# Side-chain swaps in a minibinder for a MarR family regulator

The target is a MarR family winged helix-turn-helix transcriptional regulator from Actinomycetes.

Target sequence: MPPDRASLTAAVGAALADLQAAYDDRDRALAEALGINRTDLRCLDLIVRGGPQTATELGARLHLTRGSMTTLIDRLELAGYVERQDDPHHGRRKLVTPTETLFEALRPLLKAAVDNGHARLAKYKVAELQLIFDFLRDTLSGQSAVVEAIRAVGLRSPESQAAPLPR

Starting binder sequence: STEAYKADIYVKLSKRMYKILKEDASPSKKIFALSFFILRAQEQLRKNPDNPEARKVYLEFIAELKKLREEAEKEAQ

The predicted pose of the binder on its target:
Amino acid sequence: MPPDRASLTAAVGAALADLQAAYDDRDRALAEALGINRTDLRCLDLIVRGGPQTATELGARLHLTRGSMTTLIDRLELAGYVERQDDPHHGRRKLVTPTETLFEALRPLLKAAVDNGHARLAKYKVAELQLIFDFLRDTLSGQSAVVEAIRAVGLRSPESQAAPLPR
Amino acid sequence: STEAYKADIYVKLSKRMYKILKEDASPSKKIFALSFFILRAQEQLRKNPDNPEARKVYLEFIAELKKLREEAEKEAQ
Repeated sequence: MPPDRASLTAAVGAALADLQAAYDDRDRALAEALGINRTDLRCLDLIVRGGPQTATELGARLHLTRGSMTTLIDRLELAGYVERQDDPHHGRRKLVTPTETLFEALRPLLKAAVDNGHARLAKYKVAELQLIFDFLRDTLSGQSAVVEAIRAVGLRSPESQAAPLPR
Repeated sequence: STEAYKADIYVKLSKRMYKILKEDASPSKKIFALSFFILRAQEQLRKNPDNPEARKVYLEFIAELKKLREEAEKEAQ
């Protein structure tokens, strides 16, 4: 039976959910291998993929308080995975950067990612790669909007619940 | 500036990652990995056009890509 639009659209949505679950499984395995927790690993991922960042920038992305973020970075620094480097252009600003120890620990993951990406993408024509890229870009933008909408509705502290809600 | 300093660290990290990824890699895998880091270096140069380390790393990556493509062409002949 040829797939109709509704069934194929549903299958694409299900595949995105399956991909999310697969990345969660990978992250659990990697965190265990590195001897860190899942939030620590998310922090390392942000730094490796996005480059050096301040504790404030990382805390915003991880939804952690300043104190919790300091404790997390201290733990990663003690494990040898990150270091704080002074920003010579901003007096009290420190950038959290990955270490050589982290890169050696990540070596097998980095090699596997290249092997997998190379093998899986090599079979597509340029036009097909463009379509895949456009879909992923649009999906990412849509997820950002969903996250912002969820935050606007659901993030109230006990102190905030004592005050009237905006209408 | 802070943005130039971040870009400098970022491109040095890219150079370290490529060094790991090229070990025991076939020429086509090297080209695949290197193309990714060239794109990242280009983005940093767009943000910080006068950063000398970003320019240096970008040019090193471009020279490496040219060598790998020439090697691939000779092997196909």

All structures here are computer models, and every effect on binding is predicted from them rather than measured.

## Trial 1: L59R

Binder residue L59, in helix 3, has no lasting contact with the target. With arginine there, the modelled interaction is about as strong as before, so the starting design remains the current lead. R59 does not engage the target either. Elsewhere, binder R16 gains a salt bridge to target E104 but nears the like-charged target R107, while binder T2 loses a hydrogen bond to target H90.

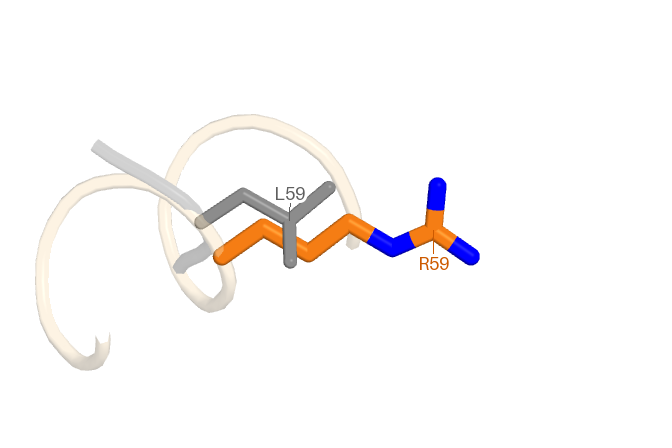
L59R, with no target residue near enough to draw; close-ups show the old side chain in gray, the new in orange and any target residues in blue. The close-ups each come from a single predicted structure, whose polar contacts are dashed; the text follows the consensus of the predictions, so the two can differ.

## Trial 2: L68A

Further along helix 3, binder L68 also lies outside the interface. Shortening it to alanine leaves predicted binding essentially unchanged, and the swap is dropped. A68 forms no steady contact, which suggests that the interface needs no bulk here.

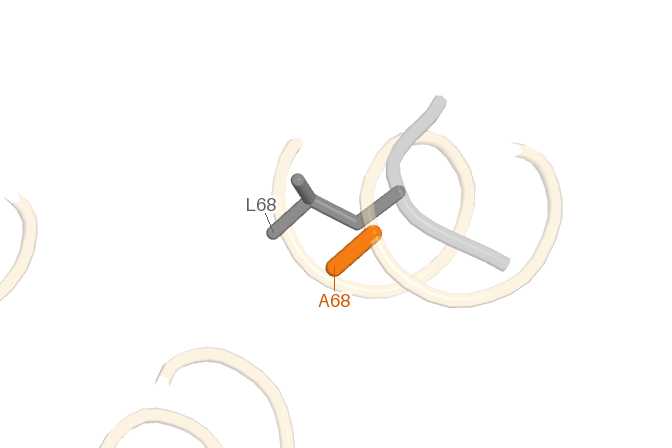
L68A, with no target residue close enough to show.

## Trial 3: T2K

Near the start of helix 1, binder T2 hydrogen-bonds to target D87 and H90 and rests against D87 and R93. The lysine variant is predicted to bind worse, so threonine stays.

K2 forms a salt bridge with target E57, but gives up the hydrogen bonds and brings its positive charge near target R93. Binder K6 and Y10 also lose touch with target L95 and G50, respectively. The new charge pair probably cannot repay these costs.

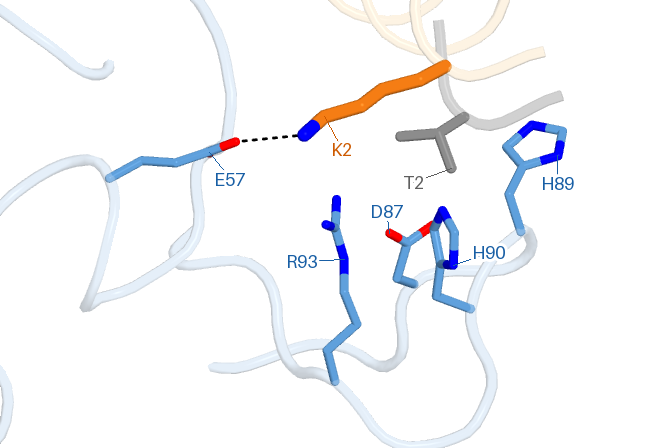
T2K with target E57, D87, H89, H90 and R93.

## Trial 4: R55Q

Binder R55, in helix 3, has no regular partner on the target. Glutamine makes little difference to the modelled interaction and is not adopted. Q55 is just as uninvolved, so the charge at this position appears to matter little.

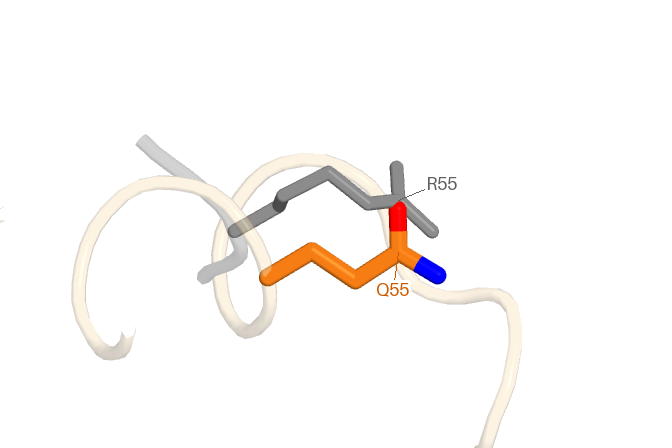
R55Q, with no target residue in drawing range.

## Trial 5: L21A

Late in helix 1, binder L21 lies against target L110, K111 and V114. The alanine variant is predicted to bind about equally well, and the current lead stands.

A21 only grazes V114. Meanwhile, binder M17 reaches target V48, and binder R40 meets target R49 despite their like charges. These contacts may offset the loss, or the leucine may contribute less than its location suggests.

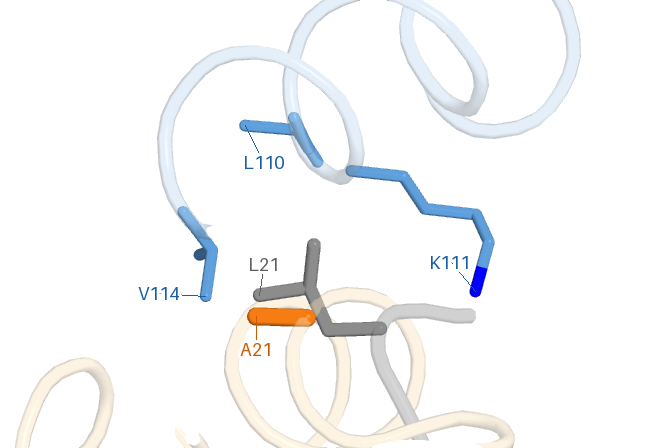
L21A with target L110, K111 and V114.

## Trial 6: M17W

Binder M17, in helix 1, touches target F103. With tryptophan, the modelled interaction gets neither stronger nor weaker, and methionine is retained. The large ring spans target V48, F103, L106 and L110. This hydrophobic patch seems to have room for it, but the contacts do not explain why wider coverage brings no gain.

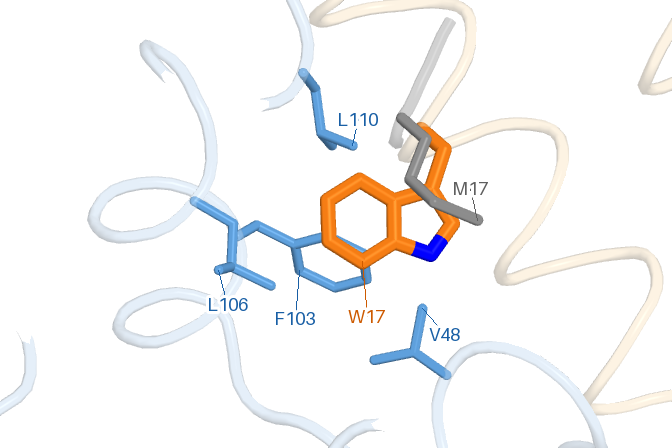
M17W with target V48, F103, L106 and L110.

## Trial 7: Y10F

Binder Y10, in helix 1, lies over target G50 and G51. Removing its hydroxyl leaves predicted binding about level, so the current lead keeps tyrosine. F10 still touches G50, though no longer G51. The ring probably provides most of what this position offers in the starting design.

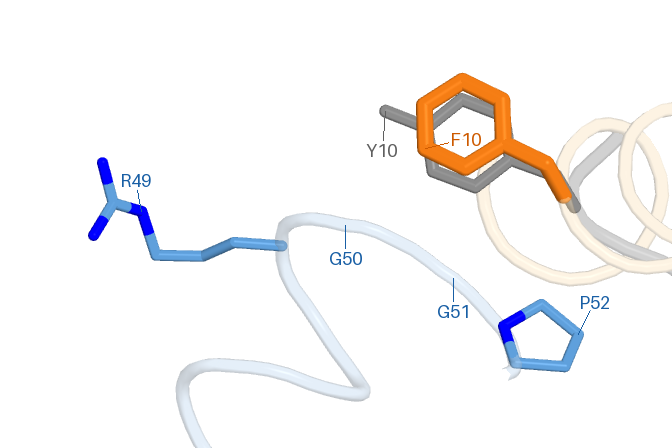
Y10F with target R49, G50, G51 and P52.

## Trial 8: A33H

In helix 2, the small binder residue A33 touches target V114. The modelled interaction gets weaker with histidine, and the swap is discarded.

H33 still meets V114, but binder S28 loses its hydrogen bond to target H118, and binder F32 loses contact with target G117. The larger, more polar side chain plausibly nudges helix 2 out of its close fit.

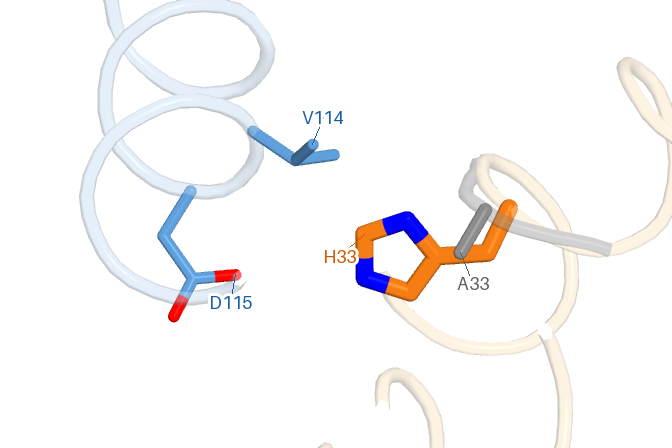
A33H with target V114 and D115.

## Trial 9: S14L

Binder S14 sits in helix 1 without a steady target contact. The leucine variant is predicted to bind better and becomes the current lead.

L14 does not engage the target itself, but binder Y10, one turn away, now rests against target R49. Leucine favors helices more than serine does, so it may steady helix 1 or adjust its packing within the binder. The benefit appears indirect.

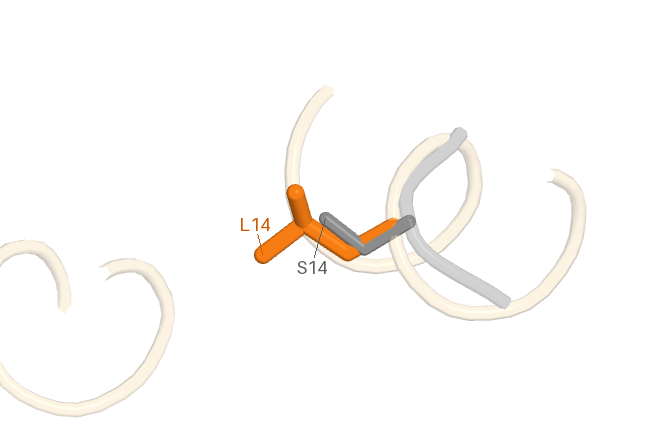
S14L, with no target residue near enough to include.

## Trial 10: K6I

In helix 1 of the current lead, K6 lies along target P52 and L95 and forms a salt bridge with target E57. Isoleucine makes the modelled interaction weaker, so lysine stays.

I6 retains only the L95 contact. Binder Y5 gains contact with target H89, but binder S1 and T2 lose hydrogen bonds to target H89 and H90, respectively, and binder I9 parts from target T97. Lysine probably suits this site because it offers both a nonpolar stem and a charged tip.

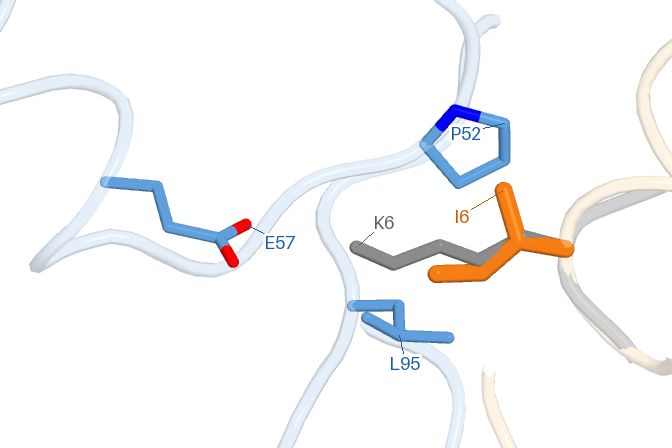
K6I with target P52, E57 and L95.

## Trial 11: E23R

In the loop after helix 1, binder E23 forms a salt bridge with target R107 and a backbone hydrogen bond with target K111. Reversing its charge has little effect on predicted binding, and the current lead is unchanged.

R23 puts a like charge near R107, yet the backbone bond survives. Binder M17 gains contact with target V48, while binder A33 loses target V114. The salt bridge may be worth little, as is common for charge pairs exposed to water.

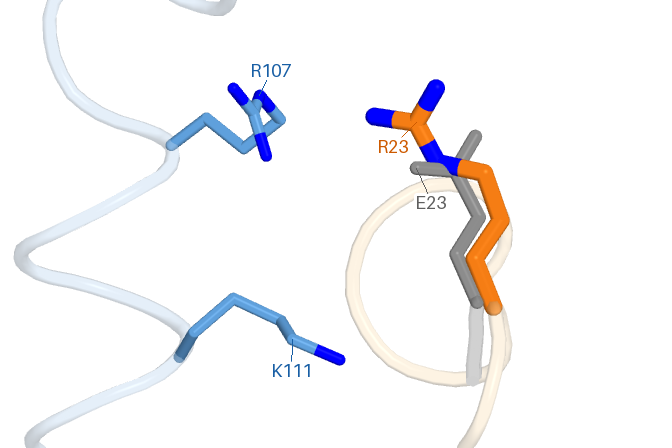
E23R with target R107 and K111.

## Trial 12: L59R

Binder L59, still clear of the target in helix 3, is now swapped for arginine in a design carrying S14L. The modelled interaction gets stronger, making S14L/L59R the current lead.

R59 has no steady target contact. Binder M17 adds target V48 and L110, while binder L21 loses target K111 and binder A33 loses target V114. A small shift in the binder's seating may be responsible, though the contacts give no clear explanation. The same swap is neutral in trial 1, so its value may depend on L14.

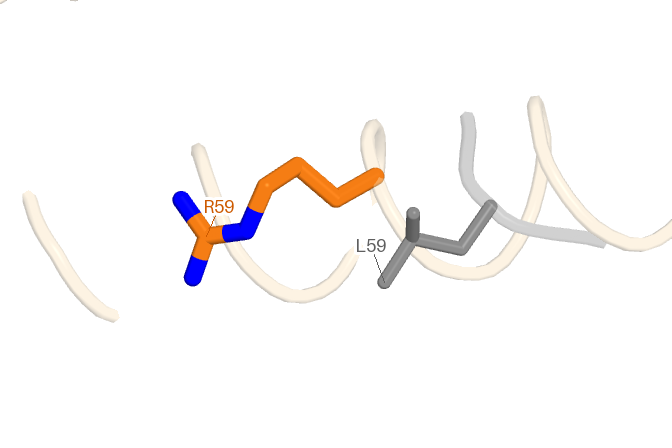
L59R, with the old binder laid onto the new pose and no target residue close enough to draw.

## Trial 13: L21V

Binder L21 now touches target L110 and V114. With valine, the design is predicted to bind much as before, and leucine is kept. V21 reaches the same partners, while binder A33 regains target V114 and binder M17 loses target V48. Together with L21A, this suggests that the position tolerates smaller nonpolar side chains.

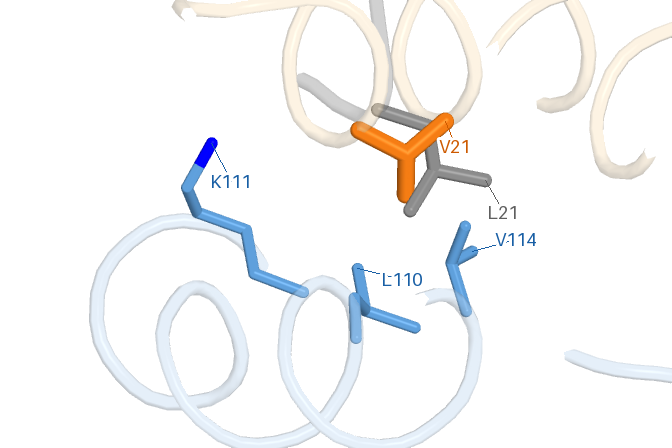
L21V with target L110, K111 and V114.

## Trial 14: F32Y

Binder F32, in helix 2, nestles against target V114, G117, H118 and L121. The modelled interaction holds steady with tyrosine, and the swap is not carried forward. Y32 has the same neighbors, so the shared ring probably does the work and the hydroxyl adds little.

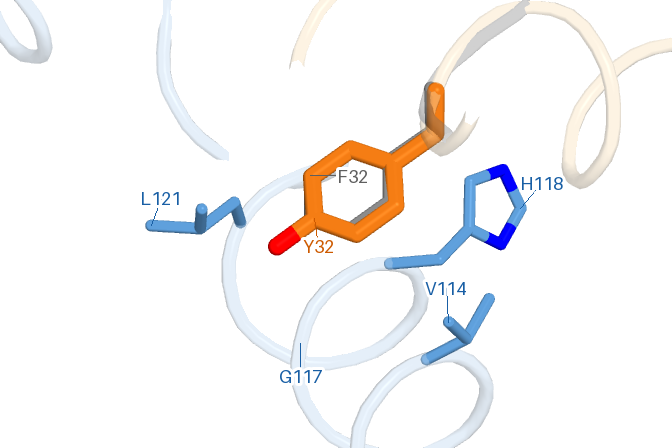
F32Y with target V114, G117, H118 and L121.

## Trial 15: L13M

Midway along helix 1, binder L13 contacts target P98 and F103. The methionine variant is predicted to bind better, and S14L/L59R/L13M becomes the current lead.

M13 keeps those partners and extends to target V48 and G51, although binder T2 loses its hydrogen bond to target H90. The longer, unbranched side chain probably fills this largely nonpolar site more fully than leucine can.

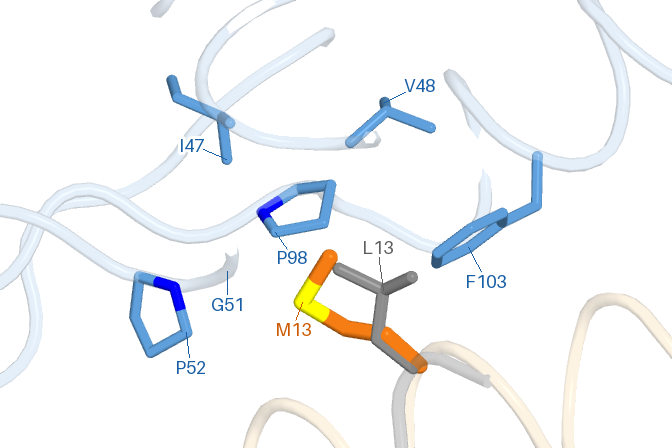
L13M with target I47, V48, G51, P52, P98 and F103.

## Trial 16: R40G

Binder R40, in helix 2, lies against the like-charged target R49 and hydrogen-bonds to its backbone. With glycine, the modelled interaction gets weaker, so arginine remains.

G40 has no lasting target contact. Binder Y5 loses target D87 and binder M17 loses target L110, although binder A33 regains target V114. Arginine's hydrogen bond and packing probably outweigh the repulsion, and glycine may also loosen the helix.

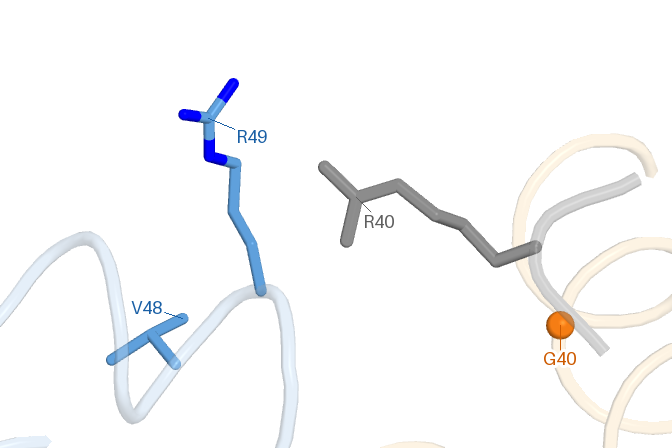
R40G with target V48 and R49.

## The resulting design: L13M/S14L/L59R

The best design overall carries L13M/S14L/L59R. It is predicted to bind far better than the starting design, and its interface is modelled with confidence.

Final binder sequence: STEAYKADIYVKMLKRMYKILKEDASPSKKIFALSFFILRAQEQLRKNPDNPEARKVYREFIAELKKLREEAEKEAQ

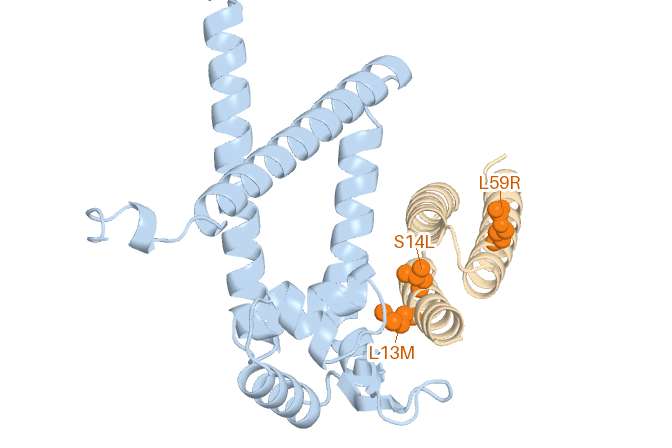
The final complex, with the target in pale blue, the binder in pale orange and the side chains of L13M/S14L/L59R as orange spheres.

## What this target wants from a binder

The predictions favor a nonpolar face on binder helix 1, where M13, M17, I20 and L21 cover target V48, P98, F103, L110 and V114. Methionine is preferred over leucine at position 13, while position 17 tolerates a larger side chain and position 21 a smaller one. Phenylalanine and tyrosine fare alike where tried, at binder position 10 over target G50 and at position 32 beside target G117 and H118.

Around this core, the models favor a small hydrogen-bonding threonine at binder position 2 for target D87, lysine at 6 for target E57, and arginine at 40 for the backbone of target R49. Away from direct contact, they favor leucine at binder position 14 and, with that present, arginine at 59.

The binder swaps to avoid, on these predictions, are lysine at 2, isoleucine at 6, histidine in the apparently tight space at 33, and glycine at 40. Each also costs contacts at other positions, so a side chain is best judged by how well the whole interface fits around it.